Designing a nanobody against an acidic site on Immunity protein 10

This site on Immunity protein 10, from Actinomycetes, mixed many aspartates and glutamates with small nonpolar patches. Carboxylates are costly to strip of water, so a binder faced the problem of covering the surface while leaving its charges paired or solvated.

The target sequence, possibly one domain of the protein: MTIKFTAQVVGVEELPDEETLLAGVAEHEDGSGLSLTFMCGLYEPDEQDTALGMDSYCLVTPDQGTAYGGVSEATLQDGVLRVVVAEHDLEALKLDETDIEAGLAVDNESVEQLRRGLRRILAYGRLDARPAIIRL

The starting nanobody, of 119 residues: EVQLVESGGGLVQAGGSLRLSCAASGFLFVLNVMGWYRQAPGKQRVVVASIEPLGGTDYANSVKGRFTISRDNAKNTVYLQMNSLKPEDTAVYYCARIVTLASKERVSWGQGTQVTVSS

Predicted starting complex, target first:
Amino acid sequence: MTIKFTAQVVGVEELPDEETLLAGVAEHEDGSGLSLTFMCGLYEPDEQDTALGMDSYCLVTPDQGTAYGGVSEATLQDGVLRVVVAEHDLEALKLDETDIEAGLAVDNESVEQLRRGLRRILAYGRLDARPAIIRL
Amino acid sequence: EVQLVESGGGLVQAGGSLRLSCAASGFLFVLNVMGWYRQAPGKQRVVVASIEPLGGTDYANSVKGRFTISRDNAKNTVYLQMNSLKPEDTAVYYCARIVTLASKERVSWGQGTQVTVSS
């Protein structure tokens, strides 16, 4: 089964004061429904990050579901963002399915900004967290 | 740029109520954790309340049951309803965007609004 939604909100934010790069999609402008938020640091992971297993990007889902790494596939084609997560992260992400597809109901510039942001975020940190399939 | 503009502060008698508002712009409000911090004279700025994008909330023990944080994502606005106010609630209140990544919490602030609770 695949979780499917249409994203009305798409954005990428470089937050230098918070030392964070954020890219996200959300179903509704009022915050209801589904969302995927990807984050990574604007710094190199340190020894504490590594010791905690947090030396990677993270994915945040509704109700603050959170996993560091664990994205096995990320593709963005024909205005559809496809994300596959590891089955063992489902509980932490508060998701019932590993496969997620978000149709991006936004202009092409926003889609291209998202593509560039995800390329940076999903490459952050330890190499074994990088998705095995990336078509961005 | 990120802008957080607080309003609604003022002078109120102990036992009274105030509602603070924070107008936010320059970022994807709907995707961000928001909060309120306060700073009493001569003290450190401390968290009062936080609210997640979908409405999960957390409160400092000193305000539980008296203060309520809420958000209106359509208006990019976060609120703090303050009831049963005490003189020790006197402080400058700051609207905040809170970003937690790895083990580190990072906060952006507004300019603050003064709340004074008289006996």

Nothing was measured: the structures were predictions, and every outcome was computed from them. Residues were numbered sequentially along each chain, without an antibody scheme. All replacements were in the binder, and each candidate was compared with the baseline, the best design up to that point.

1. Lys104 to Ile changed a CDR3 residue that formed a salt bridge with target Asp46. The candidate underperformed severely in silico. No reliable pose emerged, so new contacts could not be read, but losing the charge pair was a plausible cause.

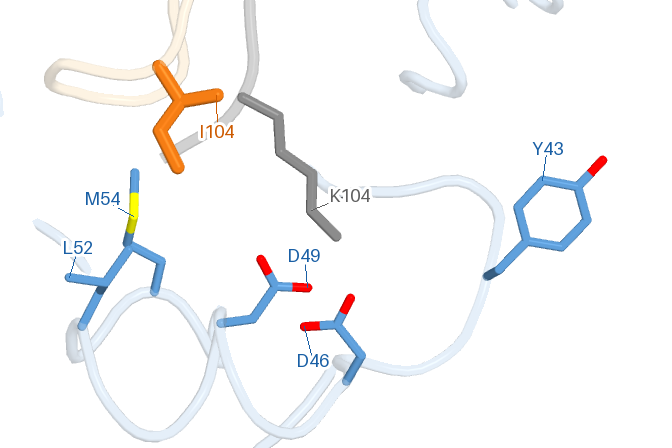
Lys104 to Ile near target Asp46, Asp49 and Met54, with the old side chain gray, the new one orange and target residues blue. These views use one predicted model apiece and draw its polar contacts as dashes; the text goes by what most predictions agree on, which may be fewer bonds.

2. Thr100 to Ile came with Arg106 to Tyr, both in CDR3. The threonine grazed target Met39, while the arginine lay against target Glu18 and Glu19, bonding to the backbone of the first and pairing with the charge of the second. The candidate ranked worse. Ile100 stayed peripheral, and Tyr106 kept the packing with a neutral hydrogen bond to Glu19. The tyrosine seemed the likelier cause, though it was not isolated.

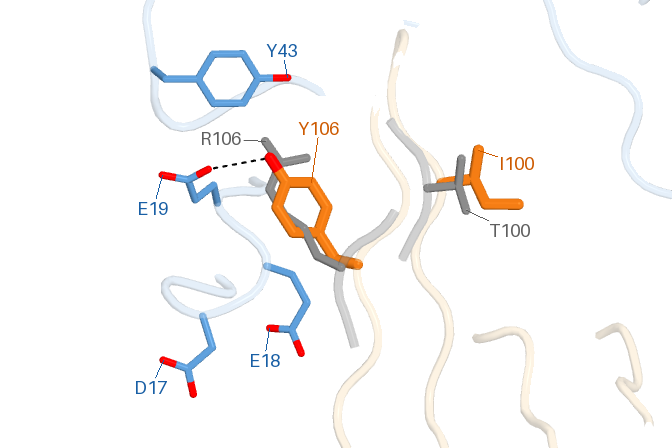
Arg106 to Tyr and Thr100 to Ile, with target Glu18, Glu19 and Tyr43.

3. Ala102 to Gly and Val107 to Ala shortened two CDR3 side chains. The alanine touched target Met54 and made a backbone hydrogen bond to target Tyr68; the valine scarcely reached target Glu18. This pair outperformed the baseline in silico and was carried forward. Gly102 kept the backbone bond, and binder Ser103 gained hydrogen bonds to target Gln48 and Asp49. Glycine may have let the loop settle against that helix, although either replacement could have contributed.

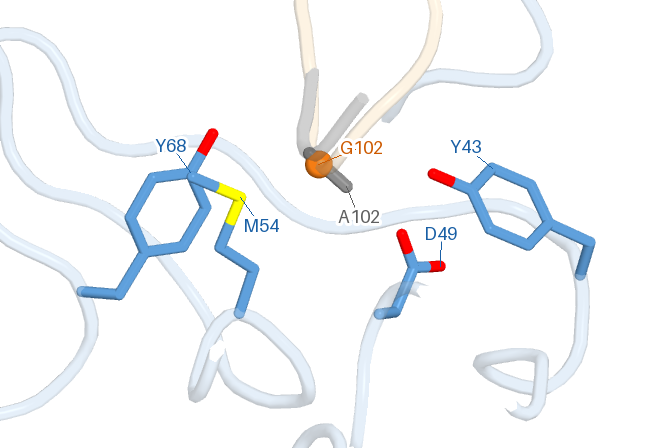
Ala102 to Gly near target Asp49, Met54 and Tyr68.

4. Arg97 to Met and Arg106 to Thr replaced CDR3 residues that formed salt bridges with target Glu18 and Glu19, respectively. Together they were predicted to diminish binding greatly. Met97 still touched target Leu15 and Thr106 touched Glu18, but both bridges vanished, probably leaving the adjacent carboxylates poorly compensated.

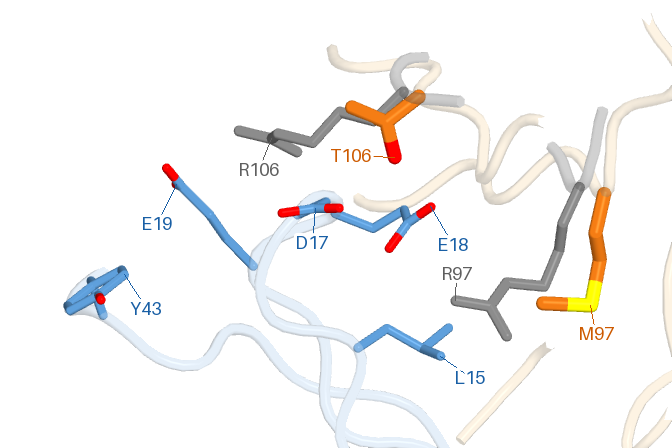
Arg97 to Met and Arg106 to Thr near target Leu15, Glu18 and Glu19.

5. Leu28 to Tyr in CDR1 accompanied Val99 to Thr in CDR3. The leucine rested on target Gly11 and Glu13, the valine on target Glu18 and Thr20. The result was far inferior by the score. Both new residues kept those partners, although binder Leu101 lost target Thr20 and binder Ser103 lost its bond to target Gln48. Added bulk at 28 or polarity at 99 may have disturbed the fit.

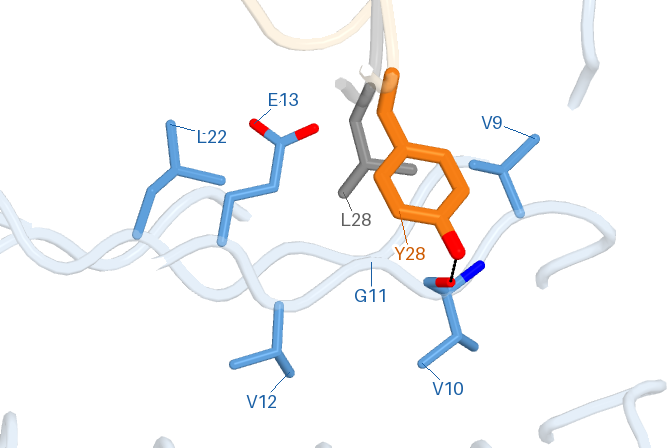
Leu28 to Tyr beside target Gly11 and Glu13.

6. Glu52 to Asp shortened a CDR2 residue that touched target Gln64 and lay near the like charge of target Asp63. The ranking hardly moved, and the baseline stood. Asp52 avoided that close approach and hydrogen-bonded to Gln64, but binder Leu101 slipped from target Thr20, perhaps offsetting any gain.

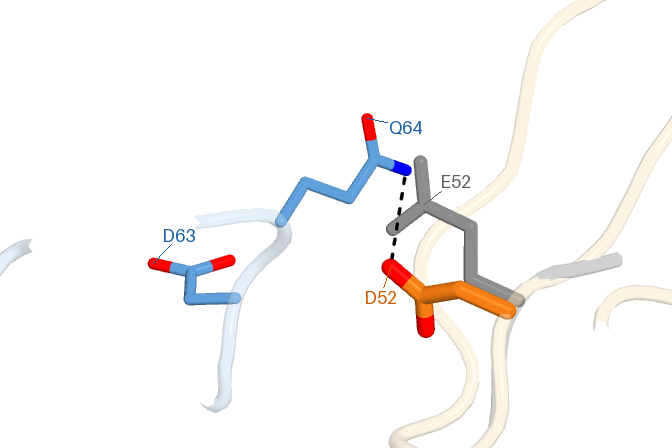
Glu52 to Asp beside target Asp63 and Gln64.

7. Phe27 to Leu in CDR1 and Ala107 to Pro in CDR3 altered residues that only brushed target Glu13 and Glu18, respectively. The candidate was comparable by the score and was not kept. Leu27 made a backbone hydrogen bond to Glu13, while Pro107 had no lasting contact. Neither side chain appeared to carry much of the interface.

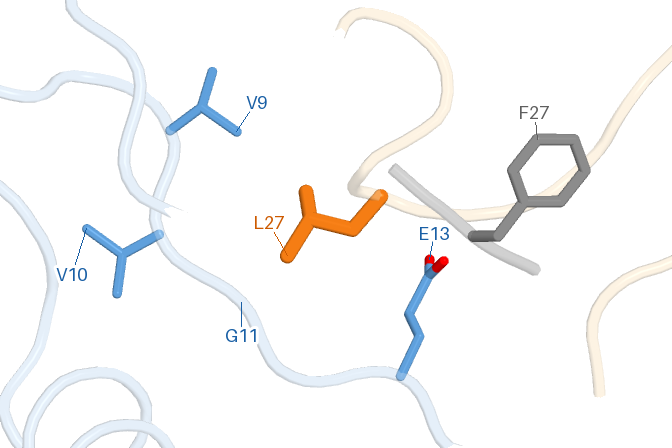
Phe27 to Leu near target Gly11 and Glu13, with the old binder laid onto the new pose.

8. Phe27 to Met was combined with Arg106 to Phe. Phe27 lay at the edge of target Glu13, and Arg106 contacted target Glu18, Glu19 and Tyr43. The combination underperformed in silico. Met27 remained marginal, and Phe106 kept the packing without the salt bridge to Glu19. As in candidate 2, an aromatic ring may have suited this acidic patch poorly.

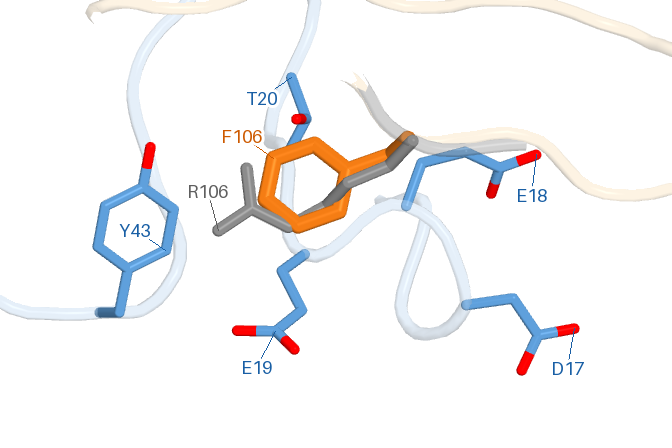
Arg106 to Phe among target Glu18, Glu19 and Tyr43.

9. Arg97 to Tyr changed a residue that leaned on target Leu15 and paired with target Glu18. It was predicted to diminish binding. Tyr97 barely reached Glu18 and lost Leu15. This lone replacement suggested that arginine's long nonpolar stem and charged tip suited the spot.

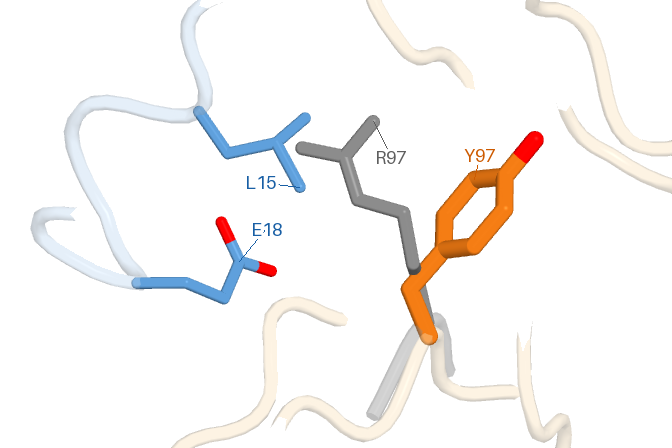
Arg97 to Tyr near target Leu15 and Glu18.

10. Asn32 to His enlarged a CDR1 residue that made only glancing contact with target Glu13, Leu15 and Leu22. The candidate ranked better and became the baseline. His32 hydrogen-bonded to Glu13, probably because its ring carried a donor far enough to meet the carboxylate.

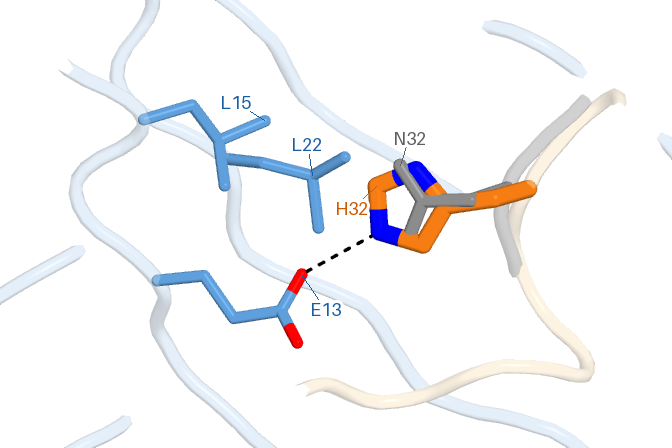
Asn32 to His facing target Glu13, Leu15 and Leu22.

11. His32 to Tyr exchanged the ring that bonded to target Glu13. Predicted binding was about the same, so histidine stayed. Tyr32 also bonded to Glu13 and added packing against it and target Leu15 and Leu22. The shared hydrogen bond seemed to matter more than the extra surface.

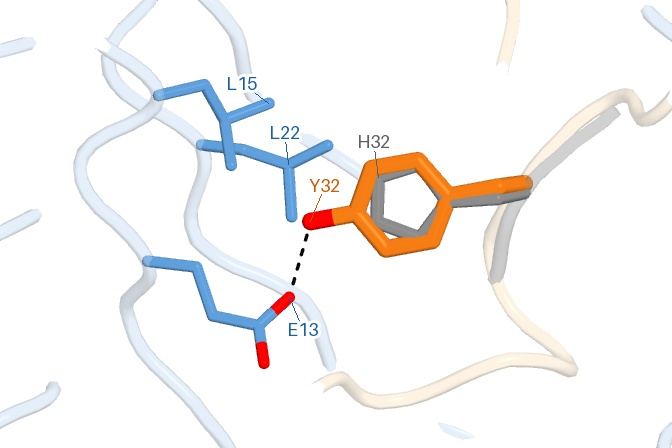
His32 to Tyr facing target Glu13, Leu15 and Leu22.

12. Leu54 to Gly in CDR2 came with Arg106 to Leu. Leu54 covered target Ser32 and Pro62, and Arg106 formed its salt bridge with target Glu19. The pair ranked about level with the baseline and was not adopted. Gly54 gave up that packing, Leu106 still lay against target Glu18 and Glu19, and binder Glu52 gained hydrogen bonds to target Gln64. The bridge thus appeared dispensable here, though the new bonds may have masked a cost.

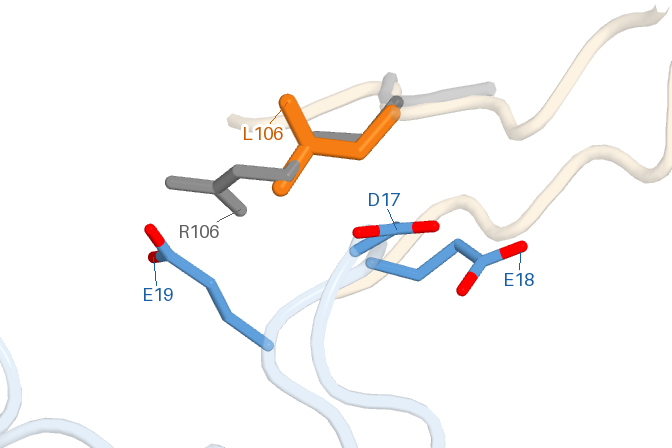
Arg106 to Leu beside target Asp17, Glu18 and Glu19.

13. Leu28 to Gln put an amide where leucine had lain over target Gly11 and Glu13. It was inferior by the score. Gln28 kept the backbone bond to Glu13 and bonded to the backbone of target Val10, but no longer covered Gly11. The new bond probably did not repay the cost of desolvating a polar group.

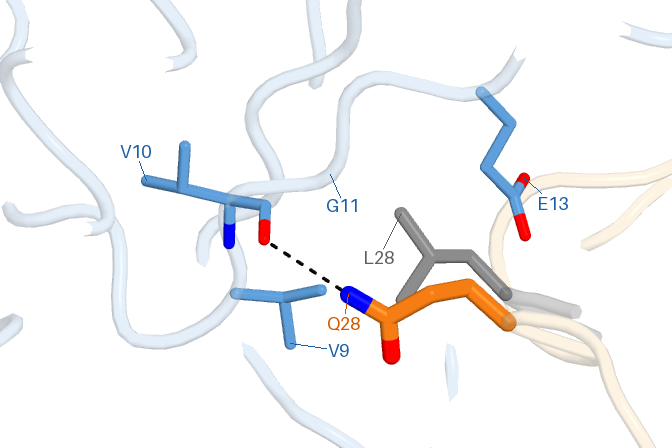
Leu28 to Gln along target Val10, Gly11 and Glu13.

14. His32 to Trp and, in CDR3, Ser108 to Ile replaced hydrogen-bond partners of target Glu13 and Glu18, respectively. The candidate ranked far worse. Trp32 rested on target Leu15 and Leu22, and Ile108 on Glu18, with both bonds gone. Packing apparently could not substitute for polar partners, though the blame could not be divided.

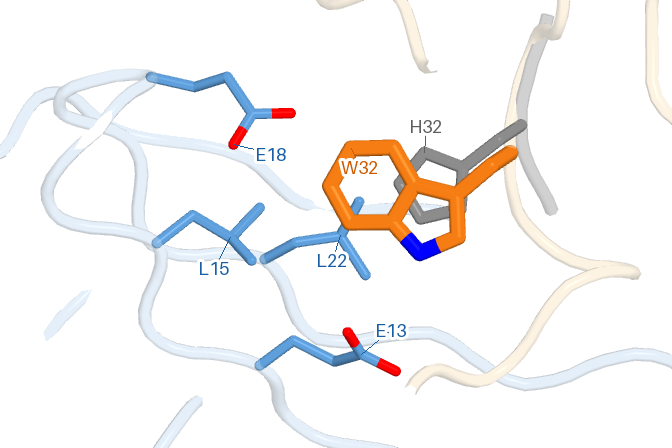
His32 to Trp near target Glu13, Leu15 and Leu22.

15. Ser103 to Arg lengthened the CDR3 residue that hydrogen-bonded to target Gln48 and Asp49. It performed much like the baseline in silico and was set aside. Arg103 lay against target Gln48 and Leu52 without forming a salt bridge, so new packing may have balanced the lost bonds.

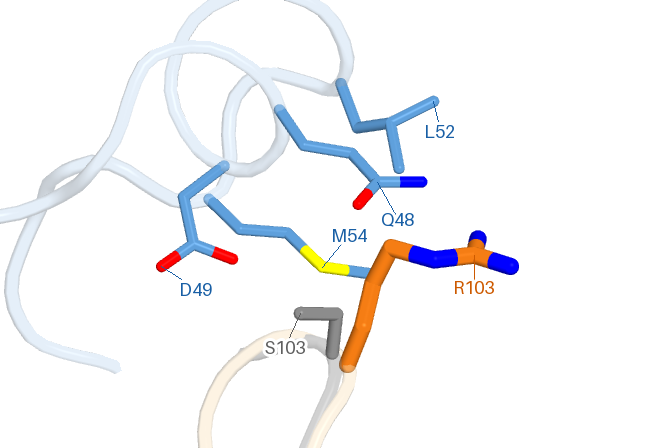
Ser103 to Arg beside target Gln48, Asp49 and Leu52.

16. Val30 to Leu enlarged a CDR1 contact with target Val9, Asp30 and Gly31. Predicted binding was little changed, and valine remained. Leu30 kept Val9 and Gly31 and traded Asp30 for target Glu29, suggesting room for either aliphatic side chain.

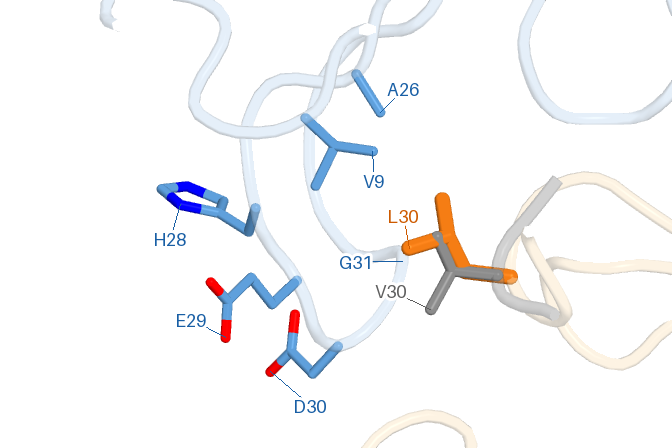
Val30 to Leu near target Val9, Glu29, Asp30 and Gly31.

17. Ser103 to Trp placed a large ring where serine had bonded to target Gln48 and Asp49. The candidate roughly tied with the baseline, which was retained. Trp103 kept the backbone bond to Asp49 and rested on target Gln48 and Leu52, again suggesting space for bulk beside this helix.

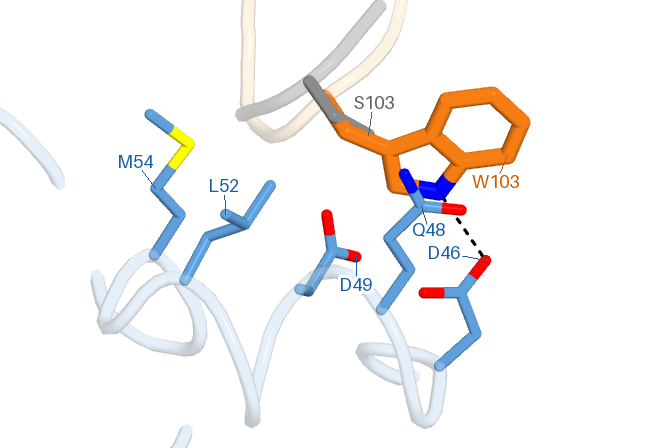
Ser103 to Trp beside target Gln48, Asp49 and Leu52.

The best design overall was candidate 10, carrying Asn32 to His, Ala102 to Gly and Val107 to Ala. It ranked far better than the start, and its interface was predicted with confidence.

Its sequence: EVQLVESGGGLVQAGGSLRLSCAASGFLFVLHVMGWYRQAPGKQRVVVASIEPLGGTDYANSVKGRFTISRDNAKNTVYLQMNSLKPEDTAVYYCARIVTLGSKERASWGQGTQVTVSS

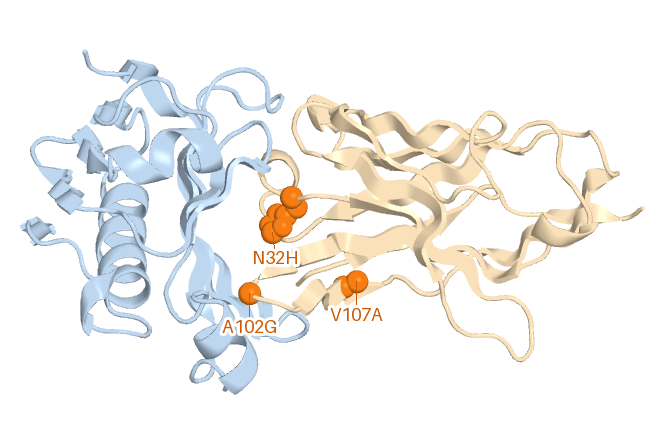
The whole final complex, with the target pale blue, the binder pale orange and side chains that differ from the start as orange spheres.

The predictions favored a binder that supplied partners for the target's carboxylates: Lys104 for target Asp46, Arg97 for target Glu18, and a donor such as His or Tyr at 32 for target Glu13. They also favored leucine at binder position 28, over the strand at target Gly11. Paired replacements gave less direct support to Gly102 with Ala107, nonpolar Val99 and polar Ser108. Binder positions 30, 52 and 103 tolerated the alternatives tried, and 106 accepted leucine in one pairing. What the predictions disfavored was removing the positive charge at 97 or 104, placing a polar amide at 28 and, less certainly, putting an aromatic ring at 28 or 106 or trading the hydrogen bonds at 32 and 108 for hydrophobic bulk.